Interviewer: What surface of the target does the binder cover?

Designer: A stretch of beta strands and their adjoining loops on an RHS repeat domain-containing protein from Alistipes sp. The structures and binding effects here are all predicted by computation, with nothing measured in a laboratory.

Interviewer: The target sequence is: MEEVRRNGSVAARYKYLADGTKLEVSDAMGCGFLYFGSLIYSKRGTIYAPESVGFTGGRIVCTSAGSEVLYHVTDYLGSVRVVADQDGRALEKINYYPFGKRWDAADLPISGNRYLFNGKEWQATGAVNLLDYGARMYDPNLGRWFVQDPEYQSANPYAFCYNNPVRFIDPDGKRILVWSDDEKKWYEWRQYFGKWGFYDSHNNLYKGNEEKFQK

The starting minibinder, 67 residues long, is: SSSRRRLLRDFLSIVMRLAMPLHEKGGSPEEVEELVDEAIREYLENPDDPEEIIKKIEKKYGVKFSQ

Folding the sequences together gives this model.
């Protein structure tokens, strides 16, 4: 998707590499971000500067005073529940409805963190207000994958996570995994020797009730 | 506490500046994330000599902190 429209106007434009990797987002004023994986530059017209970079457990973010560490405490779905500073103090606590809409958070300062439900980046540029899963954008207020033009929705999107986002996750907008609470691990819907099923990383078949969610 | 916080910010700024040259020489996004992860781990283990951590990272990834 190379542009998002709101009320008939372009809210933001996206640039991608040939392989689908996000490179840039800009609003109508030319403000936004440039991406190199987890390394992000802020953009304001023709001026850009380092903004943040990810590491296991959080991000280094740039401020006018230098760089700071923000740690992310996540739940089993990968959703960021607490943002903490380098001293371990909670800057923000985040609660979600089951489909990822933010609940009213406690009275903590807003940390500037954009990584939220399922660890996905919230698209605030141009007030797009969607979560970027890579292959698709997700609207947590509707609990559905975003569709820009209903007249052209030839790819009818499935409901988000089989309408059960507490047991299922979609890592990139084109896969679906089921959580095994007994084993504390994920199984992915794919083929193994021509047979569809939920398989772990060792090709073991999940024996739960996943047959209810087959095509 | 003020000087310790400034030292951490200086270290993190240098880590960010090492990530950019790795990107420019064709390093992958995964390599950039590994560089940052390693720098943070090394700092947590031995925060007294961030310059040694920087040299170690520069040698391992073939990058130089520019200025």
């Amino acid at each position: 998707m190379e542009e998002v429209r709101r009320n008939g106007s372009v809210a933001a434009r996206y640039k991608y590499l040939a392989d689908g990797t996000k490179l840039e987002v800009s609003d109508a004023m030319g403000c936004g971000f440039l991406y190199f994986g987890s390394l992000i530059y802020s953009k304001r017209g023709t001026i850009y500067a380092p903004e943040s970079v990810g590491f296991t457990g959080g991000r280094i973010v740039c401020t006018s005073a230098g760089s700071e560490v923000l740690y992310h405490v996540t739940d089993y779905l990968g959703s960021v529940r607490v943002v903490a500073d380098q001293d371990g103090r909670a800057l923000e606590k985040i609660n979600y409805y089951p489909f990822g809409k933010r609940w009213d958070a406690a009275d903590l300062p807003i940390s500037g963190n954009r990584y939220l439900f399922n660890g996905k980046e919230w698209q605030a540029t141009g007030a797009v207000n969607l979560l970027d899963y890579g292959a698709r954008m997700y609207d947590p207020n509707l609990g559905r994958w975003f569709v820009q033009d209903p007249e052209y929705q030839s790819a009818n999107p499935y409901a988000f996570c089989y309408n059960n986002p507490v047991r299922f996750i979609d890592p990139d907008g084109k896969r679906i995994l089921v959580w095994s609470d007994d084993e504390k691990k994920w199984y992915e819907w794919r083929q193994y020797f021509g047979k569809w099923g939920f398989y772990d990383s060792h090709n073991n078949l999940y024996k739960g009730n996943e047959e209810k969610f087959q095509k | 506490s003020s000087s310790r916080r400034r030292l951490l910010r200086d270290f993190l700024s240098i880590v960010m500046r090492l990530a950019m040259p790795l990107h420019e020489k064709g390093g992958s996004p995964e390599e950039v994330e590994e560089l940052v992860d390693e720098a943070i781990r090394e700092y947590l283990e031995n925060p007294d000599d961030p310059e040694e951590i920087i040299k170690k990272i520069e040698k391992k990834y073939g990058v130089k902190f520019s200025q």

The first trial puts glutamine in place of Pro29 and methionine in place of Glu33, in the binder's second helix. What happens?

Designer: The starting design has no reliable placement on the target, so neither old residue has known contacts. Predicted affinity is lower. The variant has no settled pose either, leaving the loss unexplained, and the start remains the best design so far.

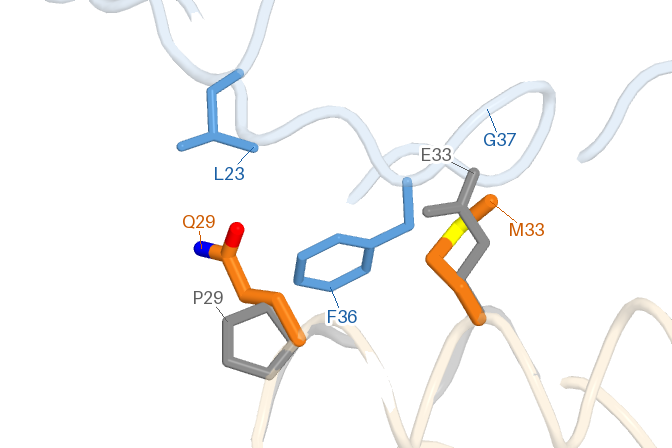
Glutamine in place of Pro29 and methionine in place of Glu33, with the old binder overlaid on the new pose, old side chains gray, new ones orange, and target Leu23, Phe36 and Gly37 blue. Here and below, any dashes link polar atoms that lie close in one sampled model; the text follows the consensus of the predictions, so the two can differ.

Interviewer: What about tyrosine in place of His23, in the first helix, with phenylalanine in place of Pro29?

Designer: Computed binding probably goes down, and both mutations are dropped. There is no dependable pose to suggest why.

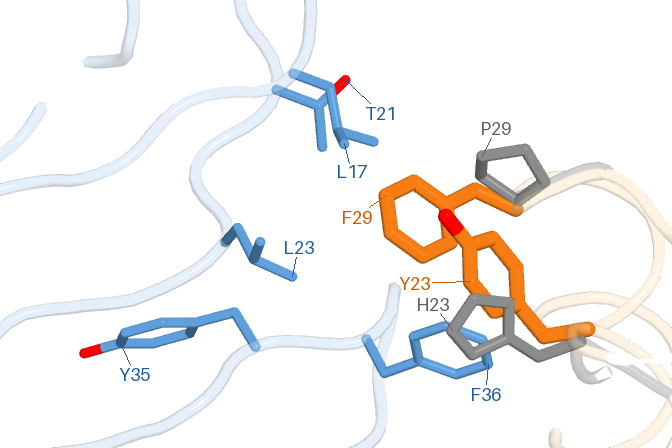
Tyrosine in place of His23 and phenylalanine in place of Pro29, overlaid near target Leu23, Tyr35 and Phe36.

Interviewer: And glutamate in place of Arg9, in the first helix?

Designer: That is a predicted loss, so arginine stays. The mutation turns a positive charge negative, but with the placement still uncertain, I can't tie the effect to a contact.

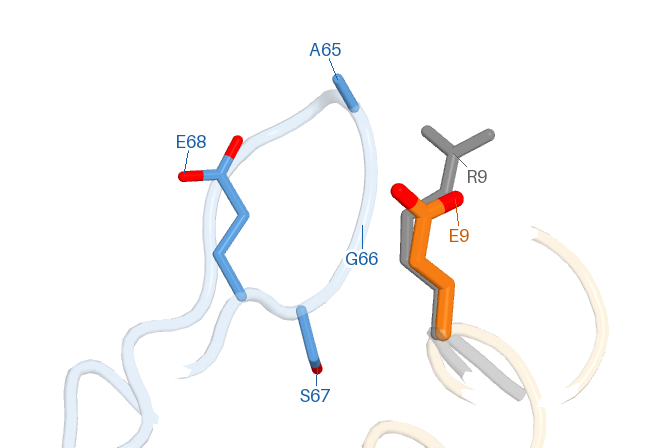
Glutamate in place of Arg9, with target Ala65, Ser67 and Glu68.

Interviewer: How does alanine in place of Arg5, also in the first helix, fare with glycine in place of Pro29?

Designer: Predicted binding is reduced, and neither is kept. Both remove side-chain bulk, though no trustworthy contacts show whether that matters.

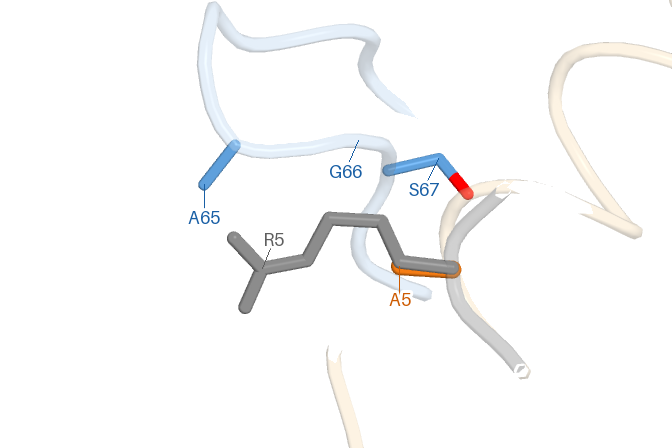
Alanine in place of Arg5, overlaid near target Ala65, Gly66 and Ser67.

Interviewer: What about alanine in place of Val32 and leucine in place of Glu33, in the second helix?

Designer: The pair is expected to reduce affinity, so the starting design stands. Again the pose is too uncertain to offer a reason.

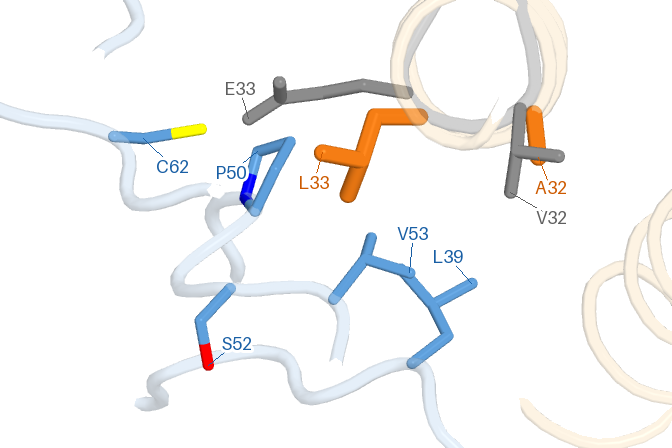
Alanine in place of Val32 and leucine in place of Glu33, overlaid near target Leu39, Pro50 and Val53.

Interviewer: And methionine in place of Ile40, in the same helix?

Designer: Predicted affinity is far higher, making this the best design so far. The binder now has a well-defined pose, with Met40 against target Phe55 and Ile60. Methionine is longer and more flexible than isoleucine, so it may reach this hydrophobic patch more easily. It also lacks isoleucine's branch next to the backbone, which generally suits a helix.

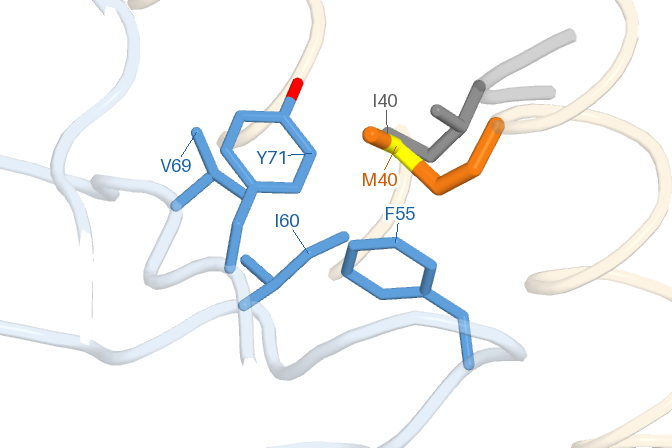
Methionine in place of Ile40, with target Phe55, Ile60, Val69 and Tyr71.

Interviewer: On that design, what do isoleucine in place of Pro29 and leucine in place of Val36 do?

Designer: Both sit in the second helix, where Pro29 rests on target Phe36 and Val36 on target Val53. Computed binding goes down sharply, and the pair is discarded. The defined pose is lost. The larger side chains may crowd the interface, but either mutation could be responsible.

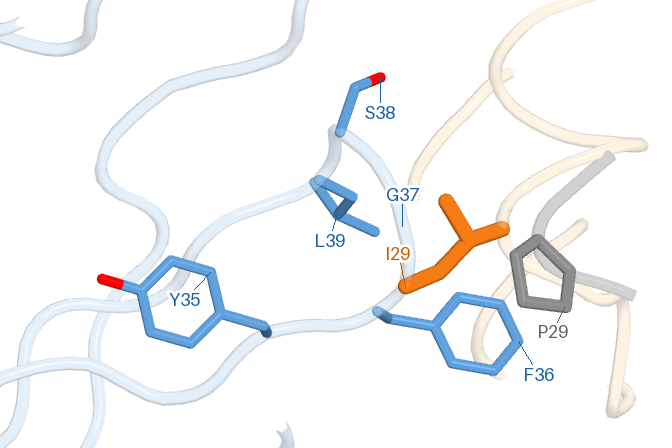
Isoleucine in place of Pro29, laid onto the earlier pose beside target Tyr35, Phe36 and Leu39.

Interviewer: What about valine in place of Met20 and serine in place of Glu33?

Designer: Met20, in the first helix, lies against target Tyr41 and Pro50, while Glu33 only grazes target Ser38. Predicted binding is improved, and both mutations carry forward. Val20 keeps the same partners, and Ser33 hydrogen-bonds to the backbone and side chain of target Ser38. A compact valine may cover its patch with less flexibility to lose, and a short hydroxyl side chain may suit the loop. The trial doesn't separate their contributions.

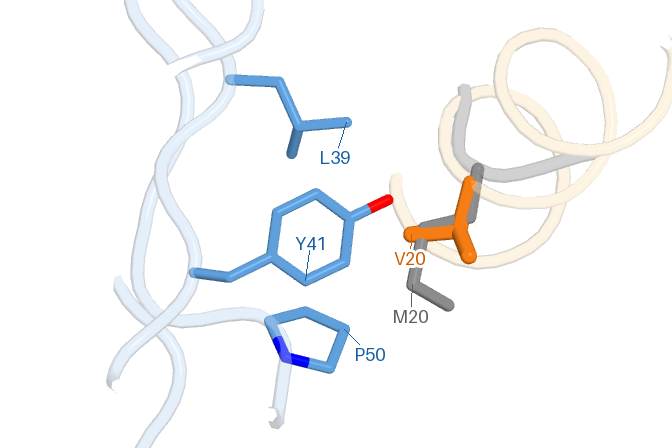
Valine in place of Met20, with target Leu39, Tyr41 and Pro50.

Interviewer: Suppose the first helix takes serine in place of Arg9 and asparagine in place of Ala19?

Designer: Arg9 forms a salt bridge with target Glu68 and a hydrogen bond to the backbone of target Ala65. Ala19 just brushes target Leu39. The result is a large predicted loss, so neither is adopted. The binder can no longer be placed reliably. Serine lacks arginine's charge and reach, a plausible cause that also fits the earlier loss with glutamate, though a polar asparagine beside the target's leucine could contribute.

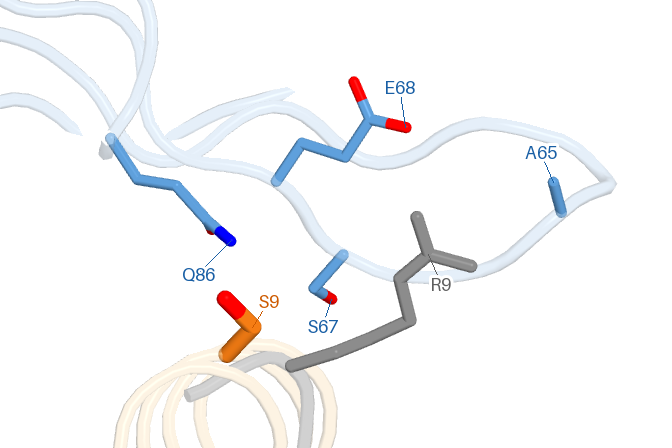
Serine in place of Arg9, laid onto the earlier pose beside target Ala65, Ser67 and Glu68.

Interviewer: How about leucine in place of Met16 and asparagine in place of Val20, in that same helix?

Designer: Met16 nestles among target Val53, Ile60 and Cys62, and Val20 meets target Tyr41 and Pro50. Predicted affinity is much lower, so the old residues stay. Leu16 keeps target Val53 and Cys62 but loses Ile60. Asn20 touches target Tyr41 and hydrogen-bonds to it, but loses Pro50. I infer that the new hydrogen bond doesn't repay the lost hydrophobic contact.

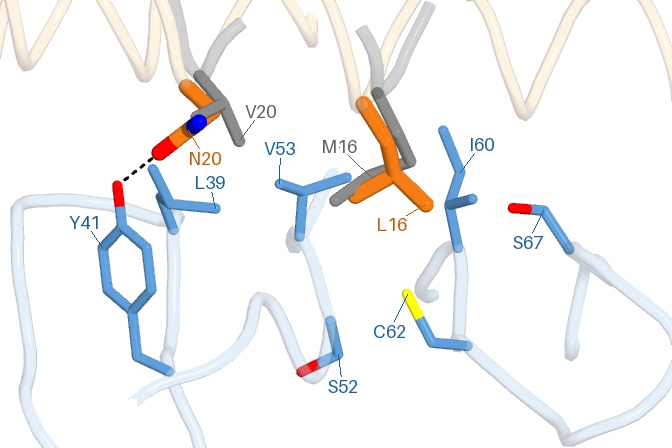
Leucine in place of Met16 and asparagine in place of Val20, with target Tyr41, Val53, Ile60 and Cys62.

Interviewer: And alanine in place of Leu8?

Designer: Leu8, in the first helix, leans on target Gln86. Computed binding goes down a long way, and the mutation is set aside. Ala8 makes no consistent contact with the target. Elsewhere, Met16 picks up target Ser52 and Val20 picks up target Leu39, apparently without compensating. Position 8 seems to need enough bulk to reach the surface.

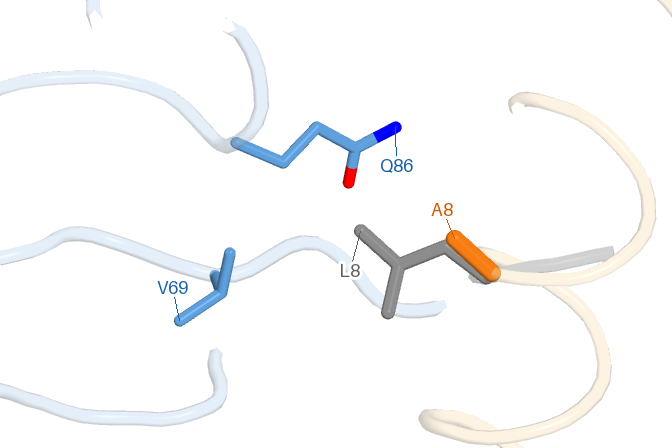
Alanine in place of Leu8, with target Val69 and Gln86.

Interviewer: What about phenylalanine in place of Leu8, with valine in place of Leu12?

Designer: Leu8 touches target Gln86, and Leu12, a helical turn along, touches target Ile60, Ser67, Glu68 and Val69. This gives a predicted gain and becomes the best design so far. Phe8 reaches target Val69 as well as Gln86, while Val12 gives up only Glu68. Arg5 also comes against target Asp87, and Met16 against target Ser52. The ring may cover more surface while the smaller valine makes room, which agrees with the alanine result, but the credit belongs to the pair.

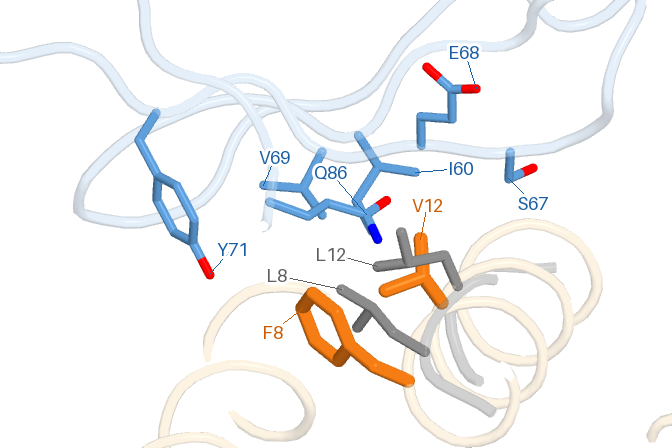
Phenylalanine in place of Leu8 and valine in place of Leu12, with target Ile60, Ser67, Val69 and Gln86.

Interviewer: What does asparagine in place of Asp37 do?

Designer: Asp37, in the second helix, hydrogen-bonds to the backbone and side chain of target Thr56. Predicted binding is greatly reduced, so aspartate is retained. The pose becomes uncertain. Asparagine is nearly the same size, but it is neutral and exchanges an accepting oxygen for a donor group. That suggests this loop prefers a carboxylate to accept its hydrogen bonds.

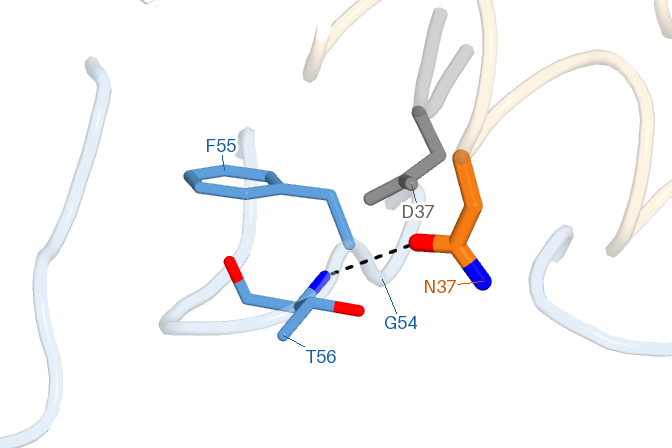
Asparagine in place of Asp37, with target Gly54, Phe55 and Thr56.

Interviewer: And leucine in place of Val32, together with leucine in place of Asp37?

Designer: Val32 sits against target Phe36 and Leu39, and Asp37 holds target Thr56. These mutations are expected to reduce affinity substantially, and neither carries forward. No clear pose emerges. Leucine's side chain cannot make aspartate's hydrogen bonds, which fits the asparagine result, although added bulk at position 32 may also hurt.

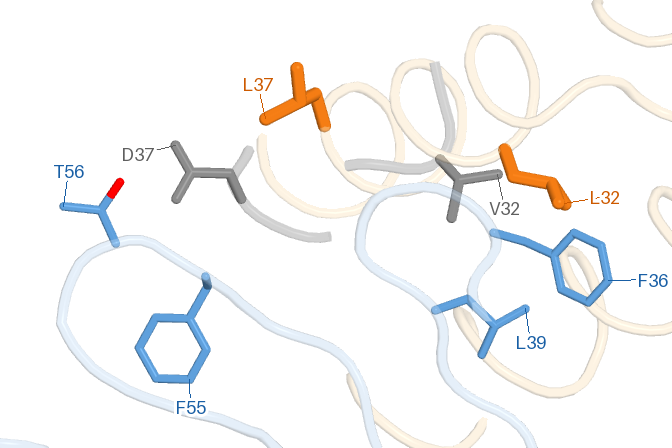
Leucine in place of both Val32 and Asp37, with target Phe36, Leu39, Phe55 and Thr56.

Interviewer: How does leucine in place of Val12 fare with proline in place of His23?

Designer: Val12 contacts target Ile60, Ser67 and Val69. His23 lies against target Phe36 and Tyr41, hydrogen-bonding to the tyrosine. Predicted affinity is far lower, and the pair is rejected. The binder loses its settled placement. Proline is my main suspect, since it disrupts helices and cannot supply histidine's hydrogen bond. Leu12 is compatible with a defined pose in earlier designs, though those lack Phe8.

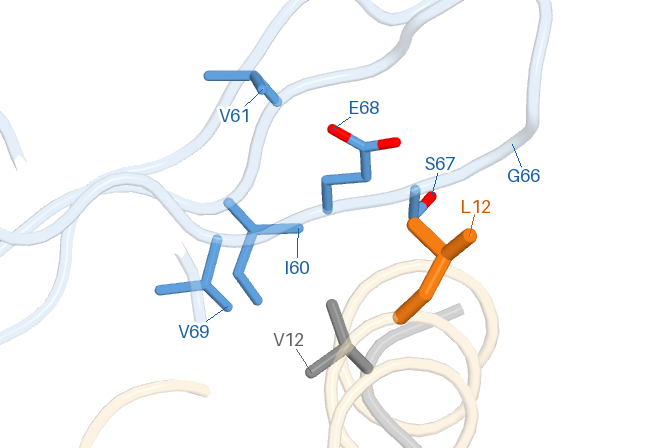
Leucine in place of Val12, laid onto the earlier pose beside target Ile60, Ser67, Glu68 and Val69.

Interviewer: What about tyrosine in place of Val20 and leucine in place of Val36?

Designer: Val20 covers target Tyr41 and Pro50, and Val36 meets target Val53. There is a large predicted loss, so both valines stay. The variant has no dependable pose, perhaps because of crowding. Both trials containing Leu36 bring steep predicted losses, but neither isolates it, and a rigid tyrosine may not fit where methionine and valine do.

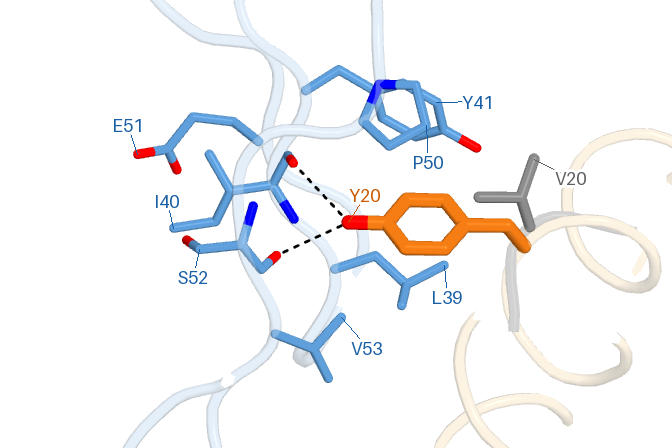
Tyrosine in place of Val20, with target Leu39, Tyr41, Pro50 and Val53.

Interviewer: Which design comes out best overall?

Designer: The one carrying Phe8, Val12, Val20, Ser33 and Met40, with predicted affinity far higher than the start and a confidently modelled interface. Its sequence is: SSSRRRLFRDFVSIVMRLAVPLHEKGGSPEEVSELVDEAMREYLENPDDPEEIIKKIEKKYGVKFSQ

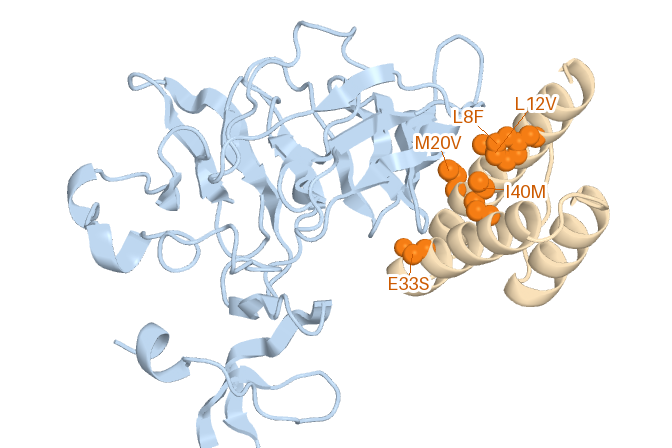
The whole final complex, with the target pale blue, the binder pale orange and side chains that differ from the start as orange spheres.

Interviewer: So what does this target want from a binder?

Designer: The predictions favor two helices presenting a closely fitted hydrophobic face. Flexible methionine at position 40, against target Phe55 and Ile60, has the clearest support. Val12, Val15 and Met16 also gather around target Ile60, and a bulky residue at position 8 reaches target Val69 and Gln86. Compact nonpolar side chains suit position 20, by target Tyr41 and Pro50, positions 29 and 32, by target Phe36, and position 36, by target Val53.

Around that face, they favor specific polar partners: above all aspartate at position 37 for target Thr56, with less direct support for Ser33 at target Ser38 and His23 at target Tyr41. Arg5 forms a salt bridge with target Asp87, though it lies near the like charge of target Arg89. Arg9 also seems worth keeping, although its earlier salt bridge isn't among the final contacts.

The predictions argue against shrinking position 8 to alanine, neutralizing position 37 or reversing the charge at position 9. More tentatively, because those mutations come in pairs, they disfavor leucine at 16, 32 or 36, asparagine or tyrosine at 20, and proline at 23.